The target is 5-formyltetrahydrofolate cyclo-ligase from an Actinomycetes bacterium.

Target sequence: MVSRSKDTVRQQSIEARSARETSEIIAAGNAIAAHDWNMLCPGKLVTCFVAMATEPPTSQLRDQLRALGKSVALPVMQAGNTLAWGYDDDSLTQNSYGILEPNISKIDLNSASAIIIPALRVGLDGTRLGRGAGYYDRALAKLSPHSQGGPLRICLVFDDDVDDSVPSESHDAPIDVIVTPTKVTWVTT

Starting nanobody, numbered sequentially along the chain: QVQLQESGGGLVQAGGSLRLSCAASGNIFFDSALGWYRQAPGKERELVAGIFPLGAANYADSVKGRFTISRDNAKNTVYLQMNSLKPEDTAVYYCAVSWFPYGLTEESFKYWGQGTQVTVSS

Predicted structure:
């Protein structure tokens, strides 16, 4: 049941996102960048990601974070569906998938103010559903929870991507904050 | 429910060319990896070519330089241009769509077409 339920929710989410107009996608990225990111991420180190075409765009957000004086780290895909990290700067190059990636650097993610995470859907209870490759699940498993000094776990989704909960496994790490174009929602426990 | 339909297969002499097309009934090609697989009788199904959402392509060594994969996301269509065909290219060709933008493993492909026969005579 859980496994089939995850795939059904993923399929529905992917189809809905693919139907969204380009102008709505662009507007969502601008609105996400307009939130008070200095309050959300008060420290100097934050991670982000380079959004795919149907994800909430991050280029304006990443510009805003750098304008606020923050160092922005971006993921670099590694074997075994794991992530390495590097800084978002002028040296980004295309990888074999065509995605812009930084040079890999030694970055202590536990000292980051926030880790900004993509997802297909999120639950108000802090559950998160991705595309199923497990990159961020593995990355989060290595980090301290925010309550223990790890980075704030922020998920970017569209307004329609928020449910009461989403299918998850017992070992999945919860998120702390949901950011949509219109809202910033702190997950309460 | 998403369905994939291949077309463009057929009989061709060695050295000839074919262009395969695959159209989707649903809007699922954005941010998906797309692939062409083939299976000859008695052989394992193998990836022939894959194309990522941003257009980077990956090819099996046996077809590199002869085959070109392309995508038209607005038409929900993926293509395989096959040039300099050899009898060894004879197979049923399947298009496939992955939910993962970086996934070209057989497990990552969730949607599969019915297949189209390509026969290359010597």

All structures and effects on binding described here are computational predictions, not measurements.

The first design changes the nanobody from D to F at position 31, F to Q at 52 and Y to W at 102. It is predicted to underperform the starting design by a wide margin. D31, in CDR1, hydrogen-bonds to the target's T54 side chain and the backbone of A53 and T54, which a phenyl ring cannot do. Binder F52 and Y102 both lie against target Y97. The variant has no reliable bound structure, so the damage cannot be apportioned.

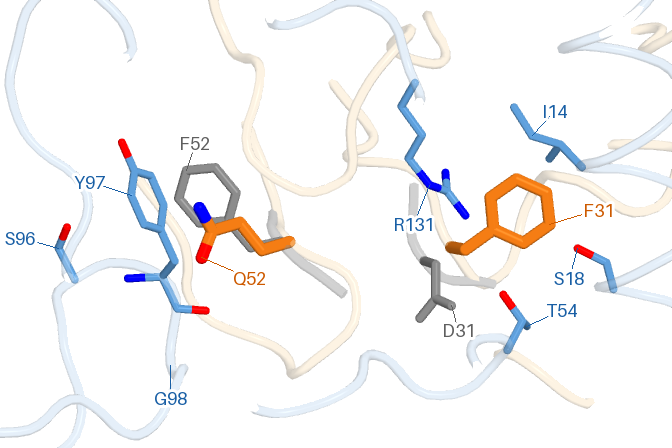
D31F and F52Q, overlaid on the earlier pose near target T54, Y97 and R131, with old side chains gray, new ones orange and target residues blue. Throughout, dashed lines are the polar contacts of just the one model drawn; the text counts only contacts that most of the models share.

With L to F at position 54 and Y to F at 111, predicted binding parallels that of the starting design, which is kept. In CDR2, F54 preserves the leucine's contacts with target G98 and I99 and adds M52. In CDR3, F111 still touches target Q11 but lacks the hydroxyl that hydrogen-bonded to it. The two effects may be small, or may cancel.

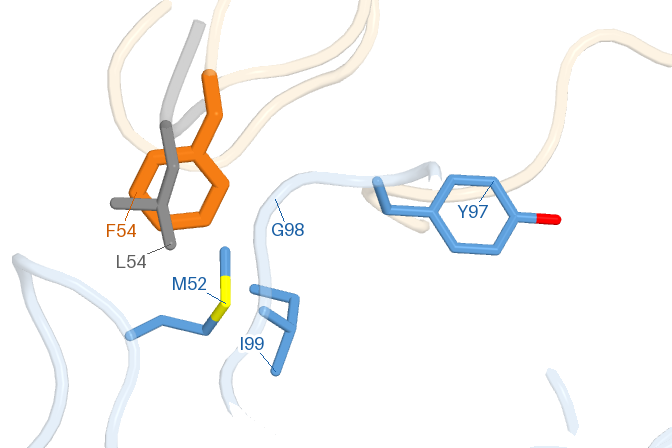
L54F beside target M52, G98 and I99.

For N to D at position 27 and L to M at 54, the predicted consequence is a large loss in complex formation. Binder N27, in CDR1, hydrogen-bonds to the backbone of target S18. Aspartate cannot donate such a bond and brings negative charge toward target E15. This may matter, but methionine is untested alone and no dependable pose emerges.

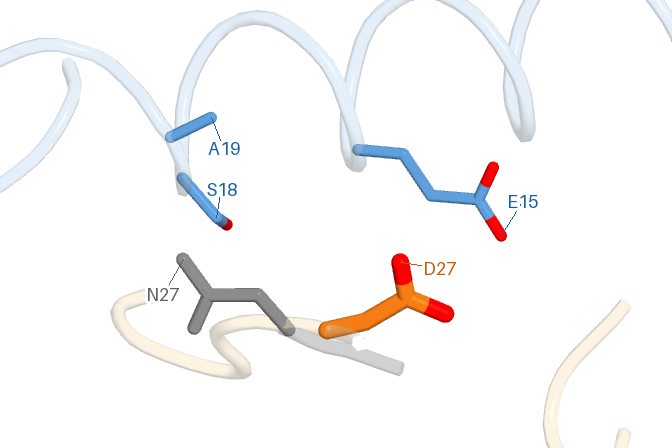
N27D overlaid on the earlier pose near target E15 and S18.

When P becomes Q at position 53 and L becomes Q at 54, predicted binding deteriorates sharply. The original CDR2 pair covers target M52, G98 and I99. Flexible, polar glutamines plausibly suit this greasy surface poorly, and removing proline may loosen the loop, although the variant cannot be placed with confidence.

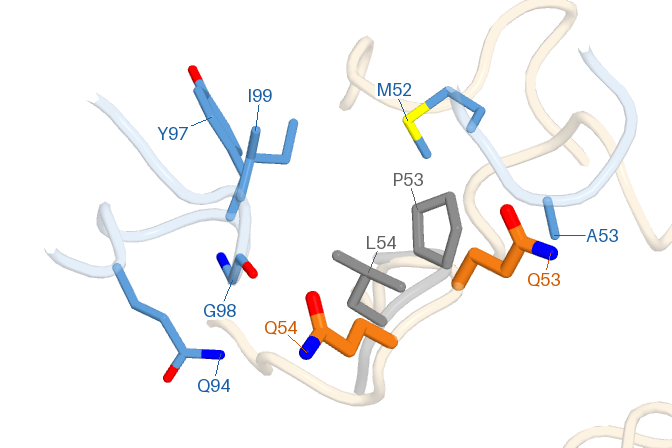
P53Q and L54Q overlaid on the earlier pose near target M52, G98 and I99.

A design with F to L at position 30 and A to V at 56 is predicted to outperform the starting design and becomes the best design so far. L30 keeps target T54 and trades S18 for A53, while the larger V56 reaches S96 as well as Y97. Elsewhere, binder K110 gains a salt bridge to target D7, and binder Y111 moves its hydrogen bond from Q11 to E15, though binder D31 loses its backbone bond to R131. The benefit may come from this wider adjustment, and both substitutions carry forward.

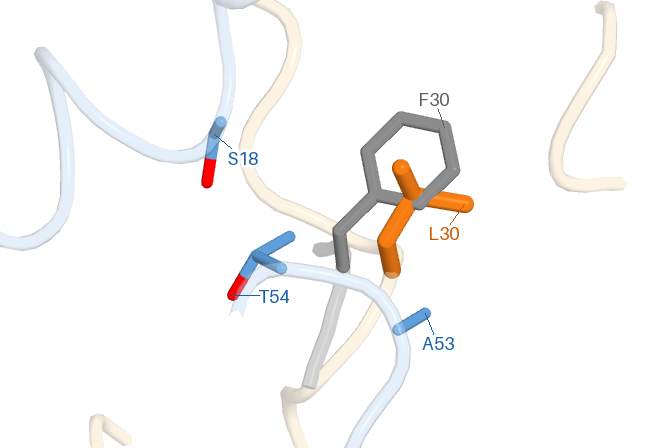
F30L beside target S18, A53 and T54.

With D to V at position 31 and Y to L at 102, the variant's predicted binding falls far below that of the best design so far. Valine cannot reproduce the aspartate's side-chain hydrogen bonds to target A53 and T54. Leucine replaces a ring that touches target M77, Y97 and I99. With no credible complex to inspect, the lost bonds are only a likely cause.

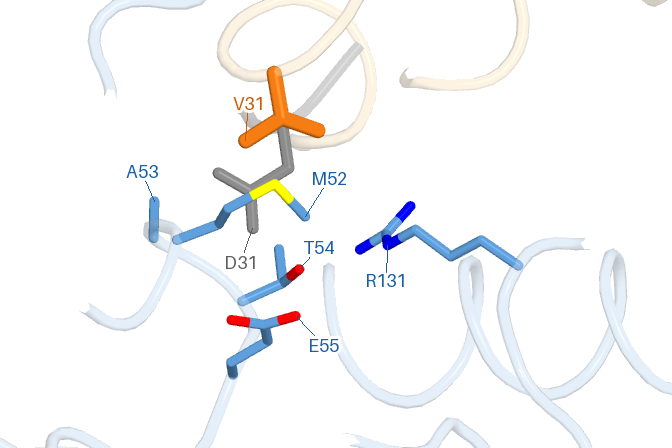
D31V beside target A53, T54 and R131.

D to E at position 31, together with L to V at 54, brings a large predicted loss. Glutamate preserves the charge but extends it by one carbon, perhaps too far for a good fit against target A53 and T54. Valine shortens the side chain that meets target G98. The binding geometry is too uncertain to test either explanation.

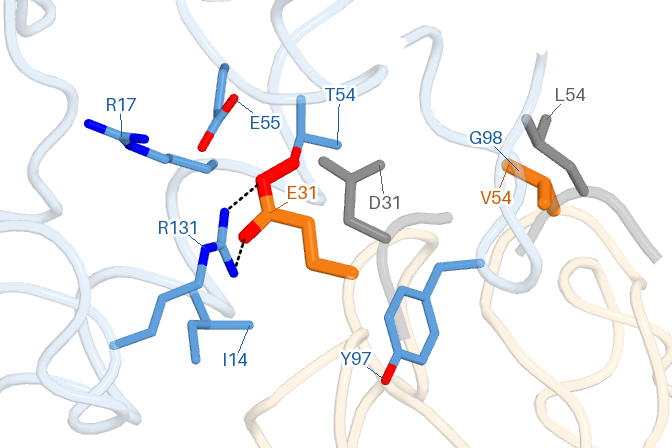
D31E and L54V near target T54, G98 and R131.

On changing I to Y at position 28 and F to L at 52, predicted binding deteriorates greatly. Binder I28 only grazes target E15 and S18, whereas Y28 lies against E15 and hydrogen-bonds to it. L52 still meets target Y97, while binder V2 loses touch with E15. The contacts do not readily explain so large a drop, though the aromatic ring at 52 may be missed.

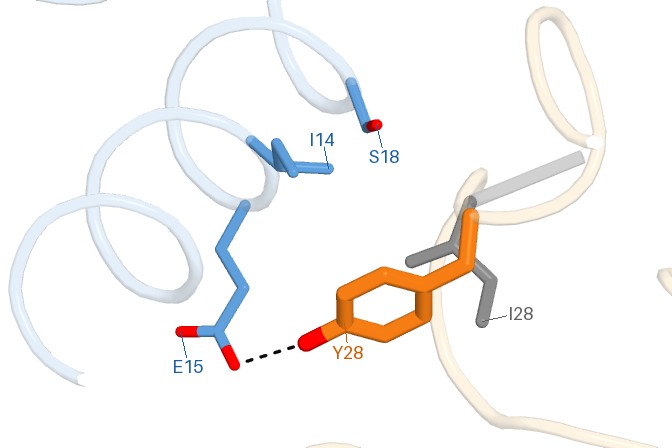
I28Y beside target I14, E15 and S18.

The set of N to Q at position 27, I to T at 28 and F to P at 52 is predicted to underperform the best design so far severely. Glutamine lengthens the amide that bonds to target S18, and threonine alters a position making little contact. Proline removes the ring against target Y97 and constrains the CDR2 backbone. No trustworthy pose is available to separate these effects.

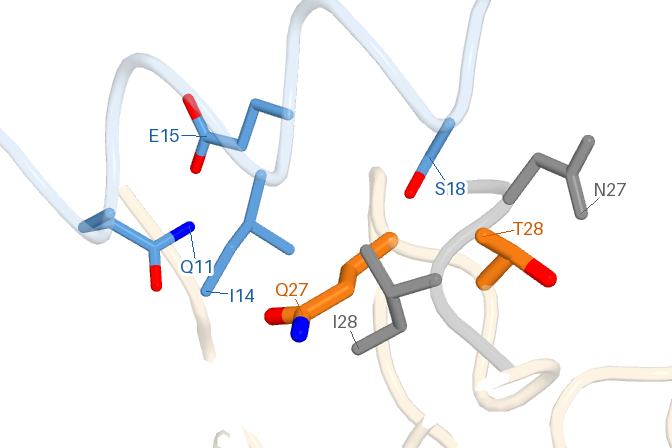
N27Q and I28T near target I14, E15 and S18.

The variant with D to E at position 31 and V to H at 56 is also expected to bind far less well. Histidine puts a larger, polar ring where valine fits against target S96 and Y97. The pose is again unresolved, but a second loss involving E31 suggests that charge alone is not enough at that position.

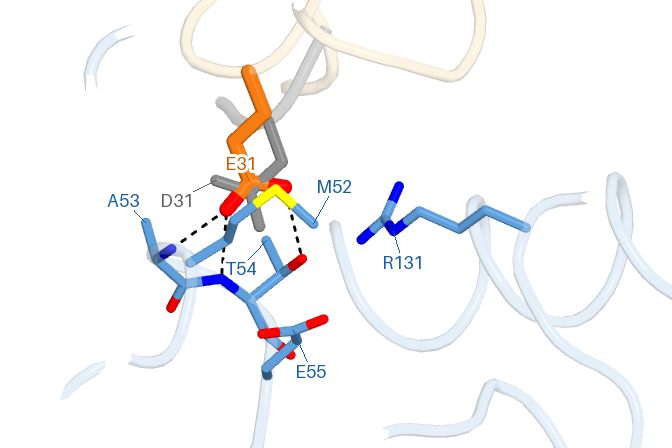
D31E beside target A53, T54 and R131.

For L to G at position 54 and Y to G at 102, the computed consequence is a loss. L54 had rested on target G98, and Y102 on M77, Y97 and I99. The glycines merely brush Y97 and, for G54, G98. The nanobody still docks, but stripping away both side chains probably leaves hydrophobic surface uncovered.

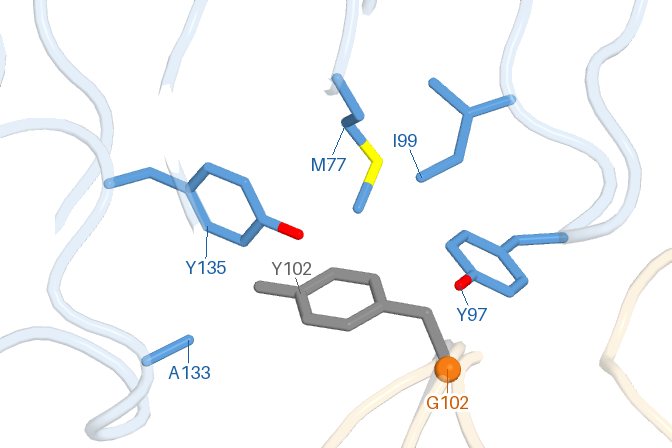
Y102G beside target M77, Y97 and I99.

With F to I at position 100 and Y to V at 102, predicted binding improves. In CDR3, I100 contacts target G132 and A133, where phenylalanine met R131 and G132. V102 keeps target M77 and Y97 and exchanges I99 for Y135. Binder P53 and P101 gain contacts with target M52 and R131, respectively, although binder Y111 loses its bond to E15. Compact, branched side chains may seat this loop better, and the pair is retained in the new best design so far.

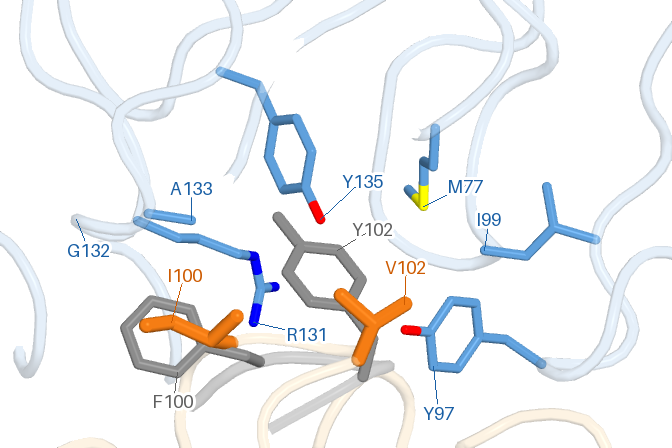
F100I and Y102V among target M77, Y97, G132, A133 and Y135.

A design with F to Y at position 52 and L to P at 54 is predicted to underperform the best design so far. Y52 keeps the contact with target Y97 without gaining a hydrogen bond. P54 touches target G98 but no longer reaches I99. Reduced coverage or a stiffer loop could account for the decline.

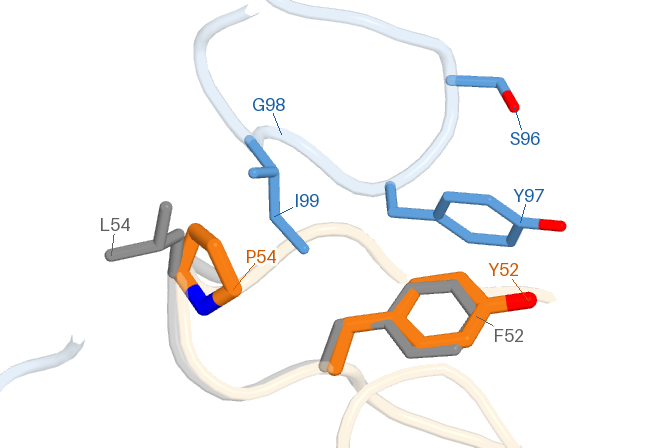
F52Y and L54P beside target Y97, G98 and I99.

With F to M at position 52, V to I at 102 and Y to E at 111, the variant's modelled binding falls far short. M52 and I102 touch the same target residues as their predecessors, but E111 gives up the contact with target Q11. A carboxylate may be unwelcome near a helix carrying the acidic D7 and E15, and the missing ring at 52 may also contribute.

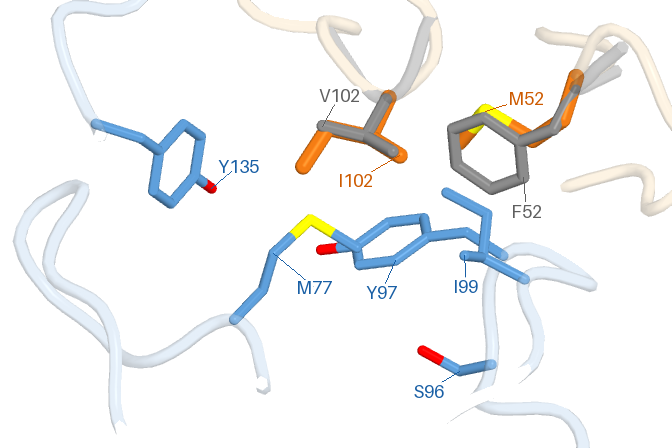
F52M and V102I near target M77, Y97 and Y135.

N to W at position 27, combined with D to E at 31, produces a large predicted loss. W27 meets target Q11 instead of S18. E31 keeps the hydrogen bonds to target A53 and T54 and adds a salt bridge to R131. However, the nanobody shifts, pulling its L30 off A53 and T54 and its P53 off M52. The added ion pair apparently cannot compensate for the disturbed fit.

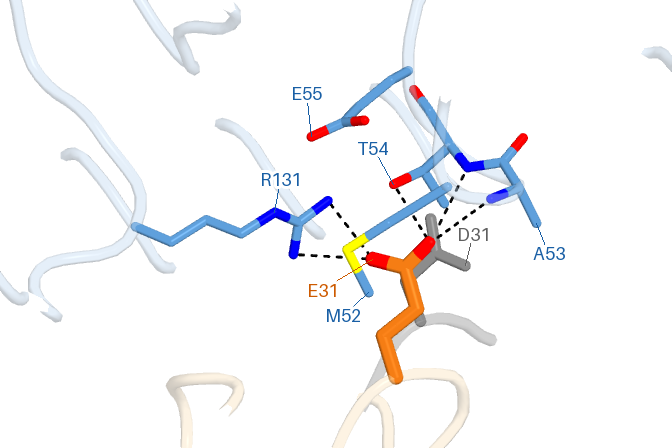
D31E beside target A53, T54 and R131.

When L becomes I at position 30, A becomes V at 33 and W becomes I at 99, predicted binding improves, and all three carry forward. I30 bridges target S18 and T54 instead of A53 and T54, while position 33 makes no stable target contact before or after. I99 gives up target D7 and Q11 but retains R10, I14 and the backbone hydrogen bond to R131. Binder V2 now bonds to Q11 through its backbone, and binder I28 moves from E15 to I14. Removing the bulky indole may let these residues settle against the helix, though no substitution is isolated.

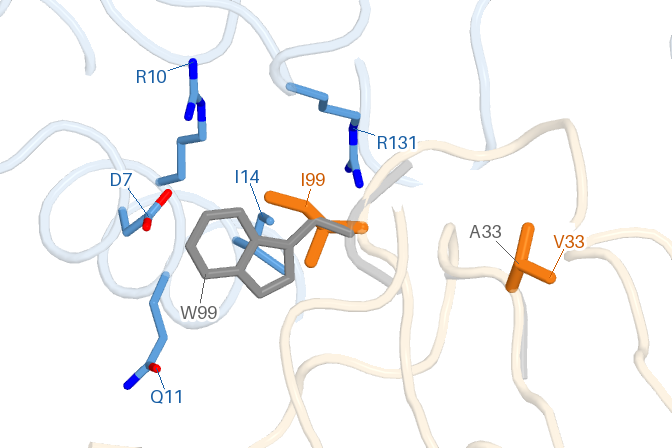
W99I and A33V, with target R10, Q11, I14 and R131.

The set of I to S at position 28, V to I at 56 and V to W at 102 is predicted to underperform the best design so far by a wide margin. Serine offers target I14 little nonpolar surface, and isoleucine adds bulk beside target Y97. Tryptophan may crowd the space bounded by target M77, Y97 and Y135, but no convincing pose is obtained to confirm this.

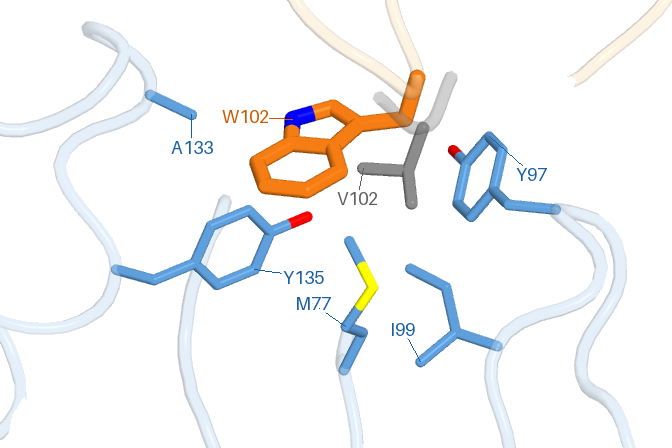
V102W beside target M77, Y97 and Y135.

The best design overall therefore carries I30, V33, V56, I99, I100 and V102. Its interface is modelled with confidence, and it is predicted to bind far better than the starting nanobody.

Final sequence: QVQLQESGGGLVQAGGSLRLSCAASGNIFIDSVLGWYRQAPGKERELVAGIFPLGVANYADSVKGRFTISRDNAKNTVYLQMNSLKPEDTAVYYCAVSIIPVGLTEESFKYWGQGTQVTVSS

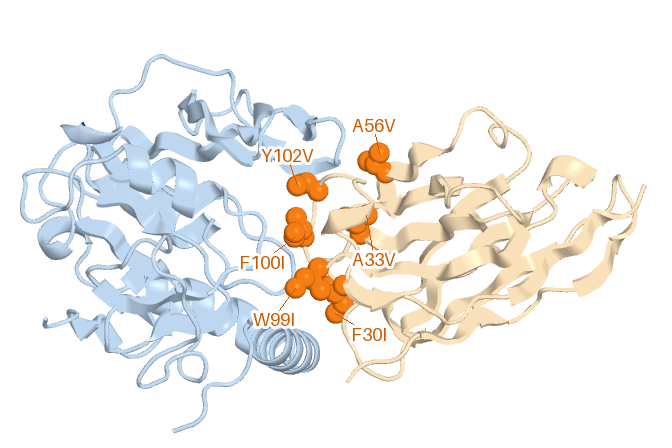
The final complex, with the target pale blue, the binder pale orange and the substituted side chains as orange spheres.

The predictions favor a binder that combines a few short polar side chains with compact hydrophobic ones. In CDR1, they favor D31 for hydrogen bonding to target A53 and T54, N27 against S18, and isoleucines at 28 and 30. In CDR2, they favor F52 and V56 against target Y97, P53 against M52, and leucine or possibly phenylalanine at 54 over G98 and I99. In CDR3, they favor I99 against target R10 and I14, I100 along R131 to A133, and V102 among M77, Y97 and Y135, with an aromatic ring at 111 beside Q11.

The predictions disfavor designs that replace binder N27, D31 or F52, even conservatively, as well as those with tryptophan or glycine at 102, a small or polar residue at 54, or an acid at 111. Because substitutions always come in groups, these preferences remain inferences. Overall, the models favor a well-seated fit over larger side chains or one extra hydrogen bond or salt bridge.